Nanobody design against EspL

The site on EspL, an ESX-1 secretion-associated protein of Mycobacterium tuberculosis, poses a problem of mixed chemistry. Much of it is helix rich in alanine, whose methyl groups offer little to grip, while nearby polar and charged groups are costly to strip of water. A binder has to accommodate both.

The target sequence: MSMDELDPHVARALTLAARFQSALDGTLNQMNNGSFRATDEAETVEVTINGHQWLTGLRIEDGLLKKLGAEAVAQRVNEALHNAQAAASAYNDAAGEQLTAALSAMSRAMNEGMA

The starting design, a 114-residue nanobody: QVQLVETGGGLVQPGGSLRLSCTASGFTFSNKVMTWYRQAPGKQRELVAVILPKPSPTNYTDSVRGRFTISRDNTKNMVYLQMNSLKPEDTAVYYCNVKSSDSWGQGTQVTVSS

A model of the two together, with the target as the first chain:
Amino acid sequence: MSMDELDPHVARALTLAARFQSALDGTLNQMNNGSFRATDEAETVEVTINGHQWLTGLRIEDGLLKKLGAEAVAQRVNEALHNAQAAASAYNDAAGEQLTAALSAMSRAMNEGMA
Amino acid sequence: QVQLVETGGGLVQPGGSLRLSCTASGFTFSNKVMTWYRQAPGKQRELVAVILPKPSPTNYTDSVRGRFTISRDNTKNMVYLQMNSLKPEDTAVYYCNVKSSDSWGQGTQVTVSS
Repeated sequence: MSMDELDPHVARALTLAARFQSALDGTLNQMNNGSFRATDEAETVEVTINGHQWLTGLRIEDGLLKKLGAEAVAQRVNEALHNAQAAASAYNDAAGEQLTAALSAMSRAMNEGMA
Repeated sequence: QVQLVETGGGLVQPGGSLRLSCTASGFTFSNKVMTWYRQAPGKQRELVAVILPKPSPTNYTDSVRGRFTISRDNTKNMVYLQMNSLKPEDTAVYYCNVKSSDSWGQGTQVTVSS
């Protein structure tokens, strides 16, 4: 069935709904498929988390445990994890702001079409 | 008043490189999260990369990870996007922004074409 064969109001509504669904799916994909890497300030530990904030990677500079001991290295791991979570939050906030803007534009278009 | 000026775009062949620059003013730059976005014709603006304040952790959308690098210079109030291994799919107007800002610059056009 062609969009050209529909009532113009129905065709517009279907087009806007498709854009709404695409914007939502795109945002969910960005959040779900994300990979966020960060280090401690000294760049001796690197942490990777996924979009659900599960730890998926951990790299500790060779020899660091022997040099600093377990407690100091654990603190650097926690720092790197905090930084990765902050990066994930910032990324998700930016993606959410774009989704909100897109939904607002679609809502205005729908309201104007109804008037 | 937040002002953002993007430069460094241009025409480049696939596989090429460009470095984008963003000059920021009107806010305290050093403690803000900075972002790059891009918008291709007929598509919604998409997030490309983020960089946080010191120690400046970064993140990228999957399609550019490993090819693009975001960086910042807090002494110059600048954010950069180094784009390597460019693909036609990277063709877009690129914008920088600061978190929660409604102010946008004019953007800089990146065109990847053979």

Nothing here has been measured, and every structure and effect on binding comes from computational prediction. Residues are numbered sequentially along each chain, not by an antibody scheme. Each variant is made from, and compared with, the best design so far, called the incumbent.

The first variant combines p.Pro57Ser in the binder's CDR2 loop with p.Ser100Val in CDR3. The starting design cannot be placed reliably on EspL, so neither original residue has known contacts. The variant is predicted to bind worse. It has no dependable placement either, which leaves the decline unexplained.

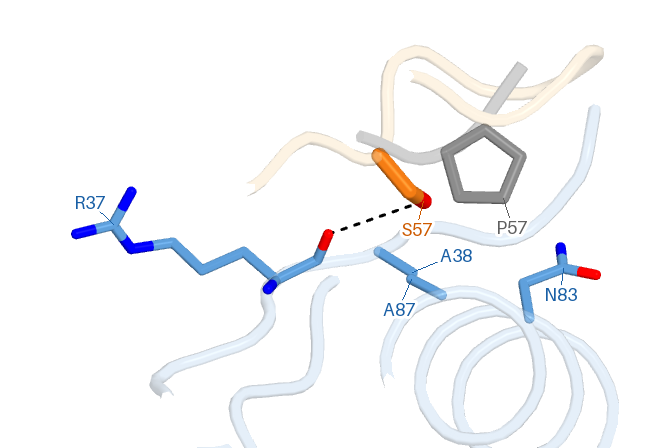
The swap p.Pro57Ser, with the old side chain in gray, the new one in orange, and target residues Arg37, Ala38, Asn83 and Ala87 in blue. Dashes in these pictures mark polar contacts in a single prediction; some don't hold up in repeat predictions, and the text doesn't count them.

The second variant puts larger hydrophobic side chains at two CDR2 positions with no assigned partners, through p.Leu52Phe and p.Pro57Leu. Predicted affinity falls. The binding mode remains uncertain, so the added nonpolar surface does not appear sufficient to anchor the loop.

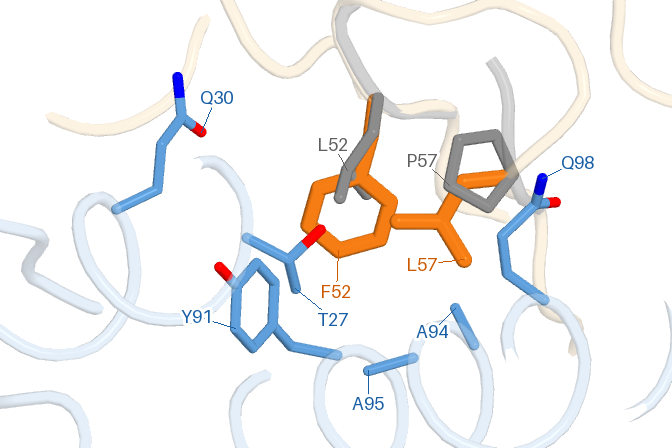
The swaps p.Pro57Leu and p.Leu52Phe, with target residues Thr27, Gln30, Tyr91, Ala94 and Gln98.

The same two binder positions, still without defined contacts, turn polar in p.Leu52Asp and p.Pro57Thr. This pair is expected to reduce affinity. There is again no trustworthy interface to interpret, and the starting design remains the incumbent.

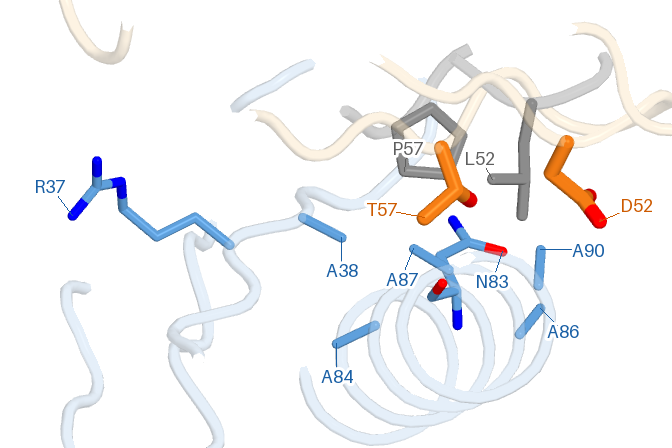
The swaps p.Pro57Thr and p.Leu52Asp, with target residues Arg37, Asn83, Ala86, Ala87 and Ala90.

Next, p.Thr58Lys in CDR2 accompanies p.Lys99Leu and p.Ser100Pro in CDR3, all replacing residues whose partners are unknown. The variant is predicted to bind far better, and all three swaps are carried forward. The nanobody now has a defined position: its Leu99 rests against target Ala94, while its Lys58 and Pro100 only graze target Arg37 and Glu97, respectively. Leucine plausibly suits an alanine surface better than a charged lysine does, and proline may stiffen the loop, but the three contributions cannot be separated.

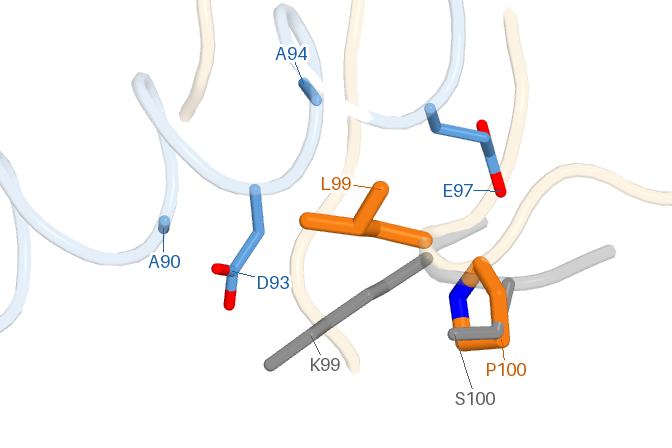
The swaps p.Lys99Leu and p.Ser100Pro, with target residues Ala90, Asp93, Ala94 and Glu97.

On this incumbent come p.Leu52Tyr, p.Pro100Val and p.Ser101Thr. Binder Leu52 lies against target Ala86 and Ala87. In CDR3, Pro100 brushes target Glu97, and Ser101 hydrogen-bonds to that glutamate through both backbone and side chain. Predicted affinity falls sharply, and the complex is no longer well defined. Tyrosine may crowd the helix, or the two beta-branched residues may distort the loop facing the glutamate.

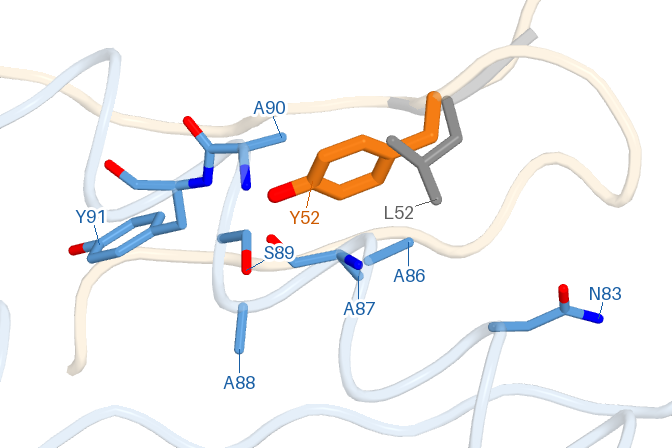
The swap p.Leu52Tyr, with target residues Asn83, Ala86, Ala87, Ala90 and Tyr91.

The swaps p.Leu99Glu and p.Pro100Arg bring charge into CDR3, where the leucine contacts target Ala94 and the proline skims target Glu97. The result is predicted to bind much more weakly, with no reliable placement. A likely cause is that glutamate gives up nonpolar packing while approaching EspL's acidic Asp93 and Glu97, although losing the proline may also matter.

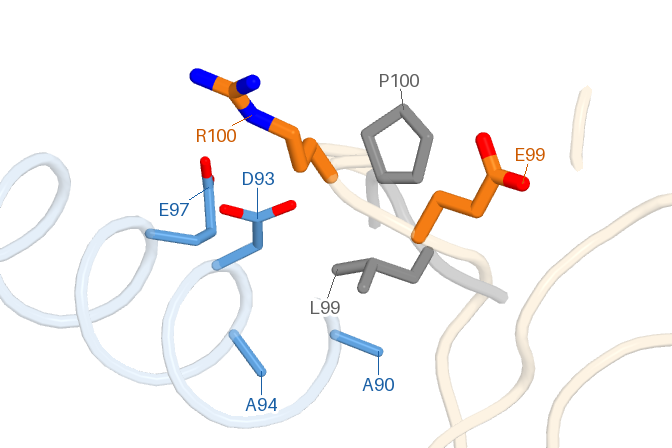
The swaps p.Leu99Glu and p.Pro100Arg, with target residues Ala90, Asp93, Ala94 and Glu97.

Another variant carries p.Leu52Phe, p.Pro55Ala and p.Ser101Leu. In the incumbent, Leu52 covers target Ala86 and Ala87, Pro55 in CDR2 has no consistent partner, and Ser101 bonds to target Glu97. The combination is expected to reduce affinity greatly, and its contacts cannot be assigned. Leucine has no hydroxyl to replace the serine's, and the phenylalanine ring may fit poorly against the helix. Either could account for the loss.

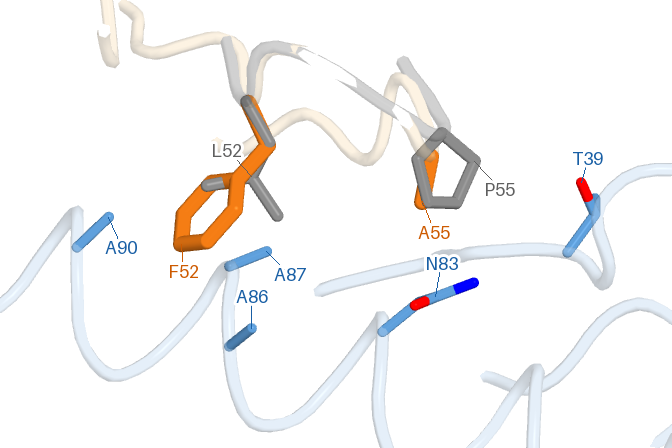
The swaps p.Leu52Phe and p.Pro55Ala, with target residues Thr39, Asn83, Ala86, Ala87 and Ala90.

The single swap p.Asn59Gln adds a methylene to a CDR2 side chain that only just reaches target Arg37. Predicted affinity rises, and this becomes the incumbent. Binder Gln59 hydrogen-bonds to the backbone of target Ser35 and lies against target Phe36 and Tyr91. The nanobody also shifts, so that its Leu52 gains target Ala90, its Pro57 meets target Asn83, and its framework Arg65 bonds to the backbone of target Ser35. The extra length probably lets the amide reach the strand while the rest of CDR2 settles onto the helix.

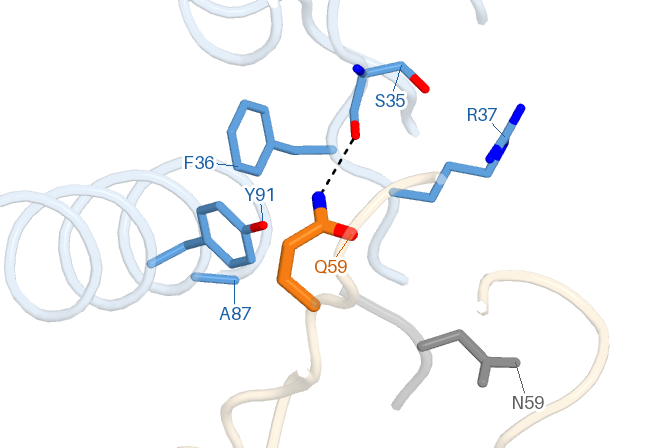
The swap p.Asn59Gln, with target residues Ser35, Phe36, Arg37, Ala87 and Tyr91.

The pair p.Lys58Gln and p.Pro100Phe alters two lightly engaged residues: the lysine grazes target Arg37 and Ala87, and the proline grazes target Glu97. The variant is predicted to bind far worse and loses its defined position. Such slight contacts hardly explain so large a change. Proline may matter through the shape it gives CDR3, though the lysine swap could share the responsibility.

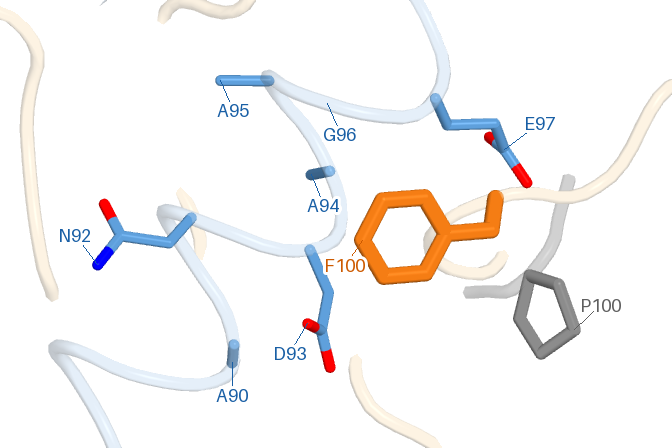
The swap p.Pro100Phe, with target residues Ala90, Asp93, Ala94 and Glu97.

In CDR2, p.Ser56Phe replaces a serine with no lasting contact, and p.Pro57Val replaces a proline resting on target Asn83. This variant is predicted to bind more tightly, and both swaps are kept. Binder Phe56 lies against Asp40 and Glu41 in a target loop, binder Val57 touches target Asn83 and Ala87, and binder Lys54 gains a hydrogen bond to target Asn83. The gain probably reflects a wider interface, with the ring covering the nonpolar parts of the acidic residues, but neither swap is tested alone.

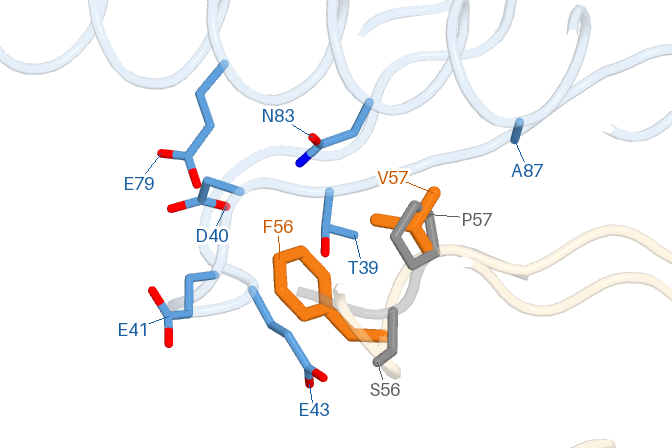
The swaps p.Ser56Phe and p.Pro57Val, with target residues Asp40, Glu41, Asn83 and Ala87.

Three conservative CDR2 swaps follow: p.Val50Ile, p.Leu52Met and p.Lys54Arg. The valine contacts target Tyr91, the leucine spans target Ala86, Ala87 and Ala90, and the lysine bonds to target Asn83. Predicted affinity falls. Binder Ile50 adds target Ala90 and binder Met52 keeps the leucine's partners, but the arginine finds no steady contact. Elsewhere, binder Phe56 leaves target Asp40 and Glu41, binder Pro55 meets target Asn83, and framework Thr61 moves its hydrogen bond from target Tyr91 to Gln30. The losses at binder positions 54 and 56 seem to outweigh the new packing.

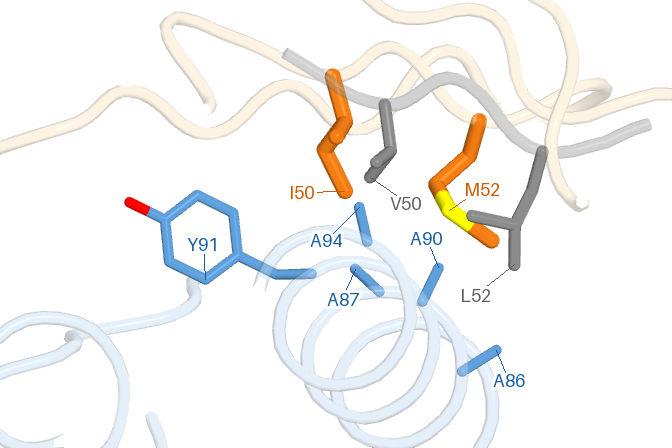
The swaps p.Leu52Met and p.Val50Ile, with target residues Ala86, Ala87, Ala90, Tyr91 and Ala94.

On its own, p.Val50Arg replaces the valine that sits against target Tyr91. It is expected to reduce affinity severely, and no credible complex emerges. A long, charged side chain probably finds neither room nor enough water in a space that suits valine.

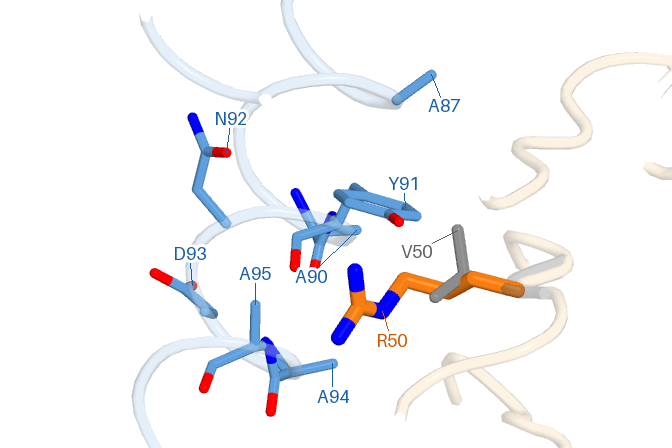
The swap p.Val50Arg, with target residues Ala87, Ala90, Tyr91 and Ala94.

The next variant pairs p.Val50Arg, again at the contact with target Tyr91, with p.Phe56Tyr, which adds a hydroxyl to the ring lying on target Asp40 and Glu41. It is predicted to bind far more weakly and cannot be placed with confidence. Since the arginine alone has that effect, the result says little about tyrosine.

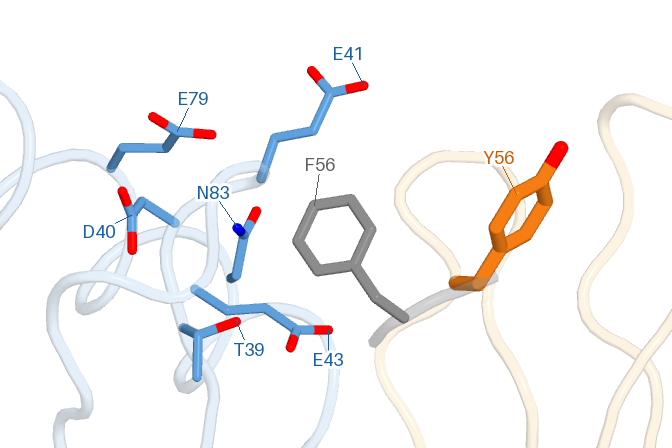
The swap p.Phe56Tyr, with target residues Thr39, Asp40, Glu41 and Glu43.

With p.Gln59Phe, a ring replaces the amide that bonds to the backbone of target Ser35 and nestles against target Phe36 and Tyr91. Predicted affinity falls steeply, leaving the binding mode unresolved. Despite the aromatic neighbours, this position appears to need a slender hydrogen-bonding group, and phenylalanine is both bulkier and unable to make that bond.

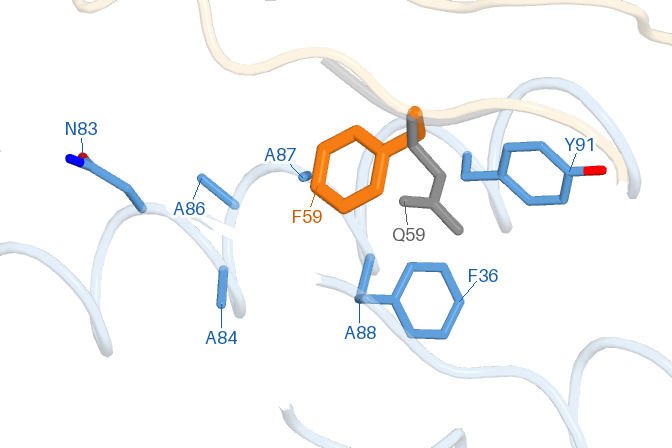
The swap p.Gln59Phe, with target residues Phe36, Ala87, Ala88 and Tyr91.

The swaps p.Lys54Tyr and p.Phe56Asn change the lysine bonded to target Asn83 and the ring covering target Asp40 and Glu41. The variant is predicted to bind worse. It stays docked, but its Tyr54 only brushes target Glu41 and its Asn56 has no stable partner. Binder Pro55 picks up target Asn83, and binder Tyr60 and Asp62 form backbone hydrogen bonds to target Gln30. These additions apparently do not repay what the lysine and phenylalanine provide together.

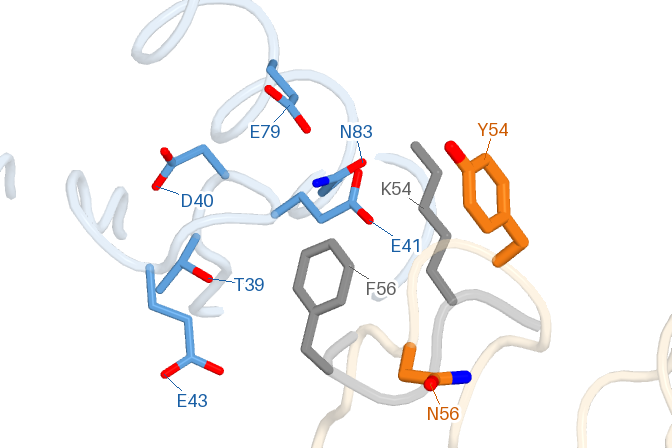
The swaps p.Phe56Asn and p.Lys54Tyr, with target residues Asp40, Glu41, Glu79 and Asn83.

A variant spanning both loops combines p.Lys54Leu, p.Gln59Asn and p.Leu99Ile. The lysine bonds to target Asn83, the glutamine engages target Ser35, Phe36 and Tyr91, and the leucine now covers target Ala90, Asp93 and Ala94. Together the swaps are expected to reduce affinity greatly, and no dependable interface remains. Leucine cannot make the lysine's hydrogen bond, asparagine reverses an earlier predicted gain, and isoleucine branches closer to the backbone, so several penalties may add up.

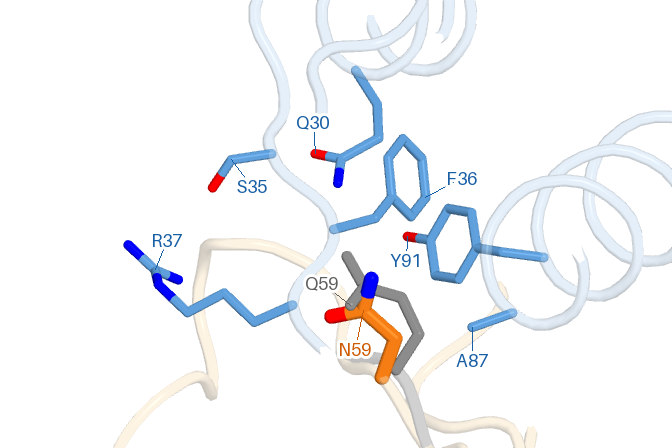
The swap p.Gln59Asn, with target residues Ser35, Phe36, Arg37 and Tyr91.

The swap p.Leu52Tyr now appears alone, replacing the leucine over target Ala86, Ala87 and Ala90. The variant is predicted to bind much worse, with no settled position on EspL. This time the effect belongs to one residue. Alanines have no flexible side chains to move aside, so a large, rigid ring may hold the binder away from the helix.

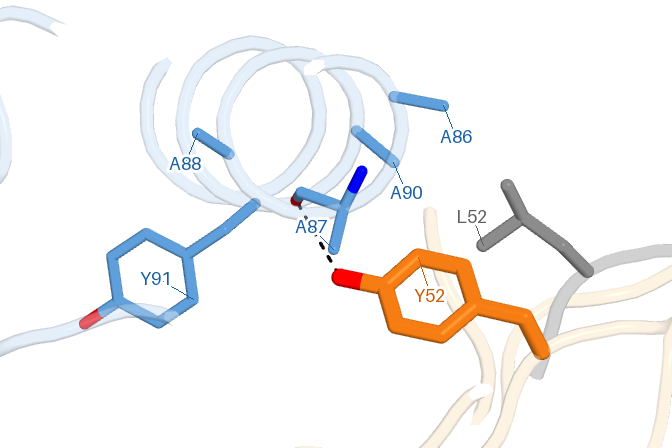
The swap p.Leu52Tyr, with target residues Ala86, Ala87, Ala88, Ala90 and Tyr91.

The pair p.Leu52Phe and p.Leu99Gly changes the leucine on target Ala86, Ala87 and Ala90 along with the one on target Ala90, Asp93 and Ala94. Predicted affinity falls a long way, and the placement becomes unreliable. The ring may overfill one contact while glycine empties the other and loosens CDR3.

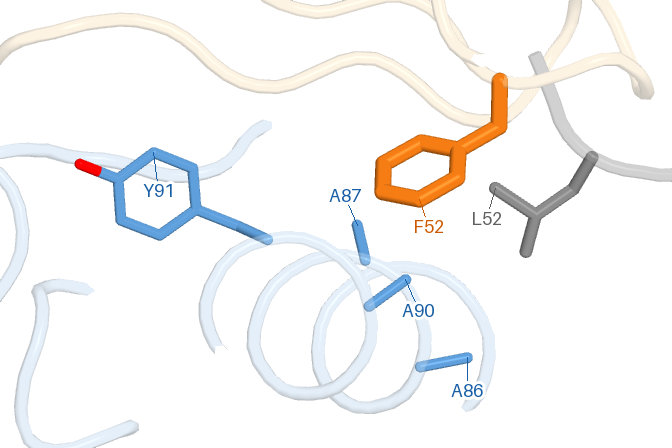
The swap p.Leu52Phe, with target residues Ala86, Ala87, Ala90 and Tyr91.

Taken singly, p.Leu52Phe alters only the side chain resting on target Ala86, Ala87 and Ala90. It is predicted to bind far more weakly, and its contacts cannot be resolved. Phenylalanine thus behaves like tyrosine, which points to the ring's size and shape, more than the hydroxyl, as the difficulty.

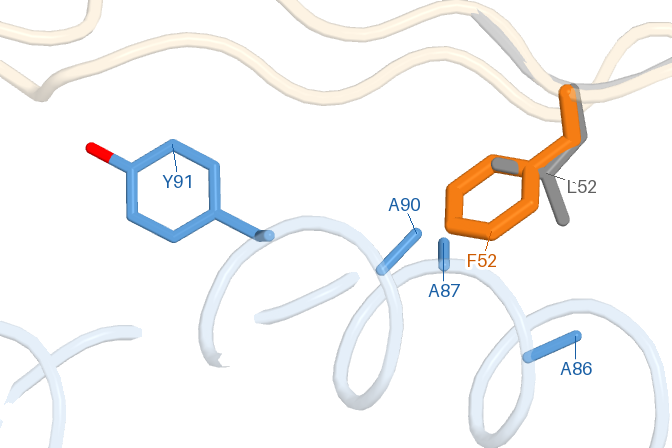
The swap p.Leu52Phe, beside target residues Ala86, Ala87, Ala90 and Tyr91.

The best design overall is the tenth variant, which carries p.Ser56Phe, p.Pro57Val, p.Thr58Lys, p.Asn59Gln, p.Lys99Leu and p.Ser100Pro. It is predicted to bind far better than the starting design, with a confidently modelled interface.

Its sequence: QVQLVETGGGLVQPGGSLRLSCTASGFTFSNKVMTWYRQAPGKQRELVAVILPKPFVKQYTDSVRGRFTISRDNTKNMVYLQMNSLKPEDTAVYYCNVLPSDSWGQGTQVTVSS

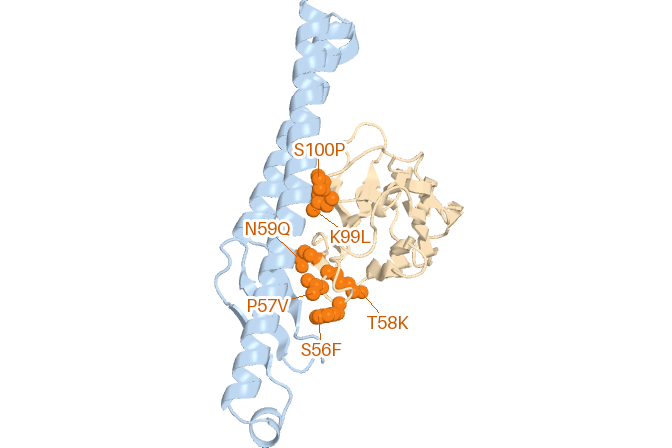
The whole complex, with EspL in pale blue, the nanobody in pale orange, and side chains that differ from the start as orange spheres.

The predictions favor a binder that lays aliphatic side chains of moderate size along EspL's helix from Asn83 to Ala94. Binder Val50, Leu52, Val57 and Leu99 do this, helped by CDR1 Val33 on target Ala90. The framework extends the contact, with its Leu47 on target Tyr91, Ala94 and Ala95, its Thr61 bonded to target Tyr91, its Tyr37 and Arg45 at target Gln98, and its Gln44 at target Ala102. No variant tests these CDR1 or framework residues.

Around that core, the predictions favor polar groups with suitable reach. The clearest case is glutamine at binder position 59, which bonds to the target strand and is preferred to both asparagine and phenylalanine. Binder Lys54 at target Asn83, binder Ser101 at target Glu97, binder Phe56 over the acidic loop and Pro100 in CDR3 also appear worth keeping, although their support comes only from combined swaps. The changes to avoid are aromatic rings at binder positions 52 and 59, arginine at 50 and, less certainly, a charged residue or glycine at 99.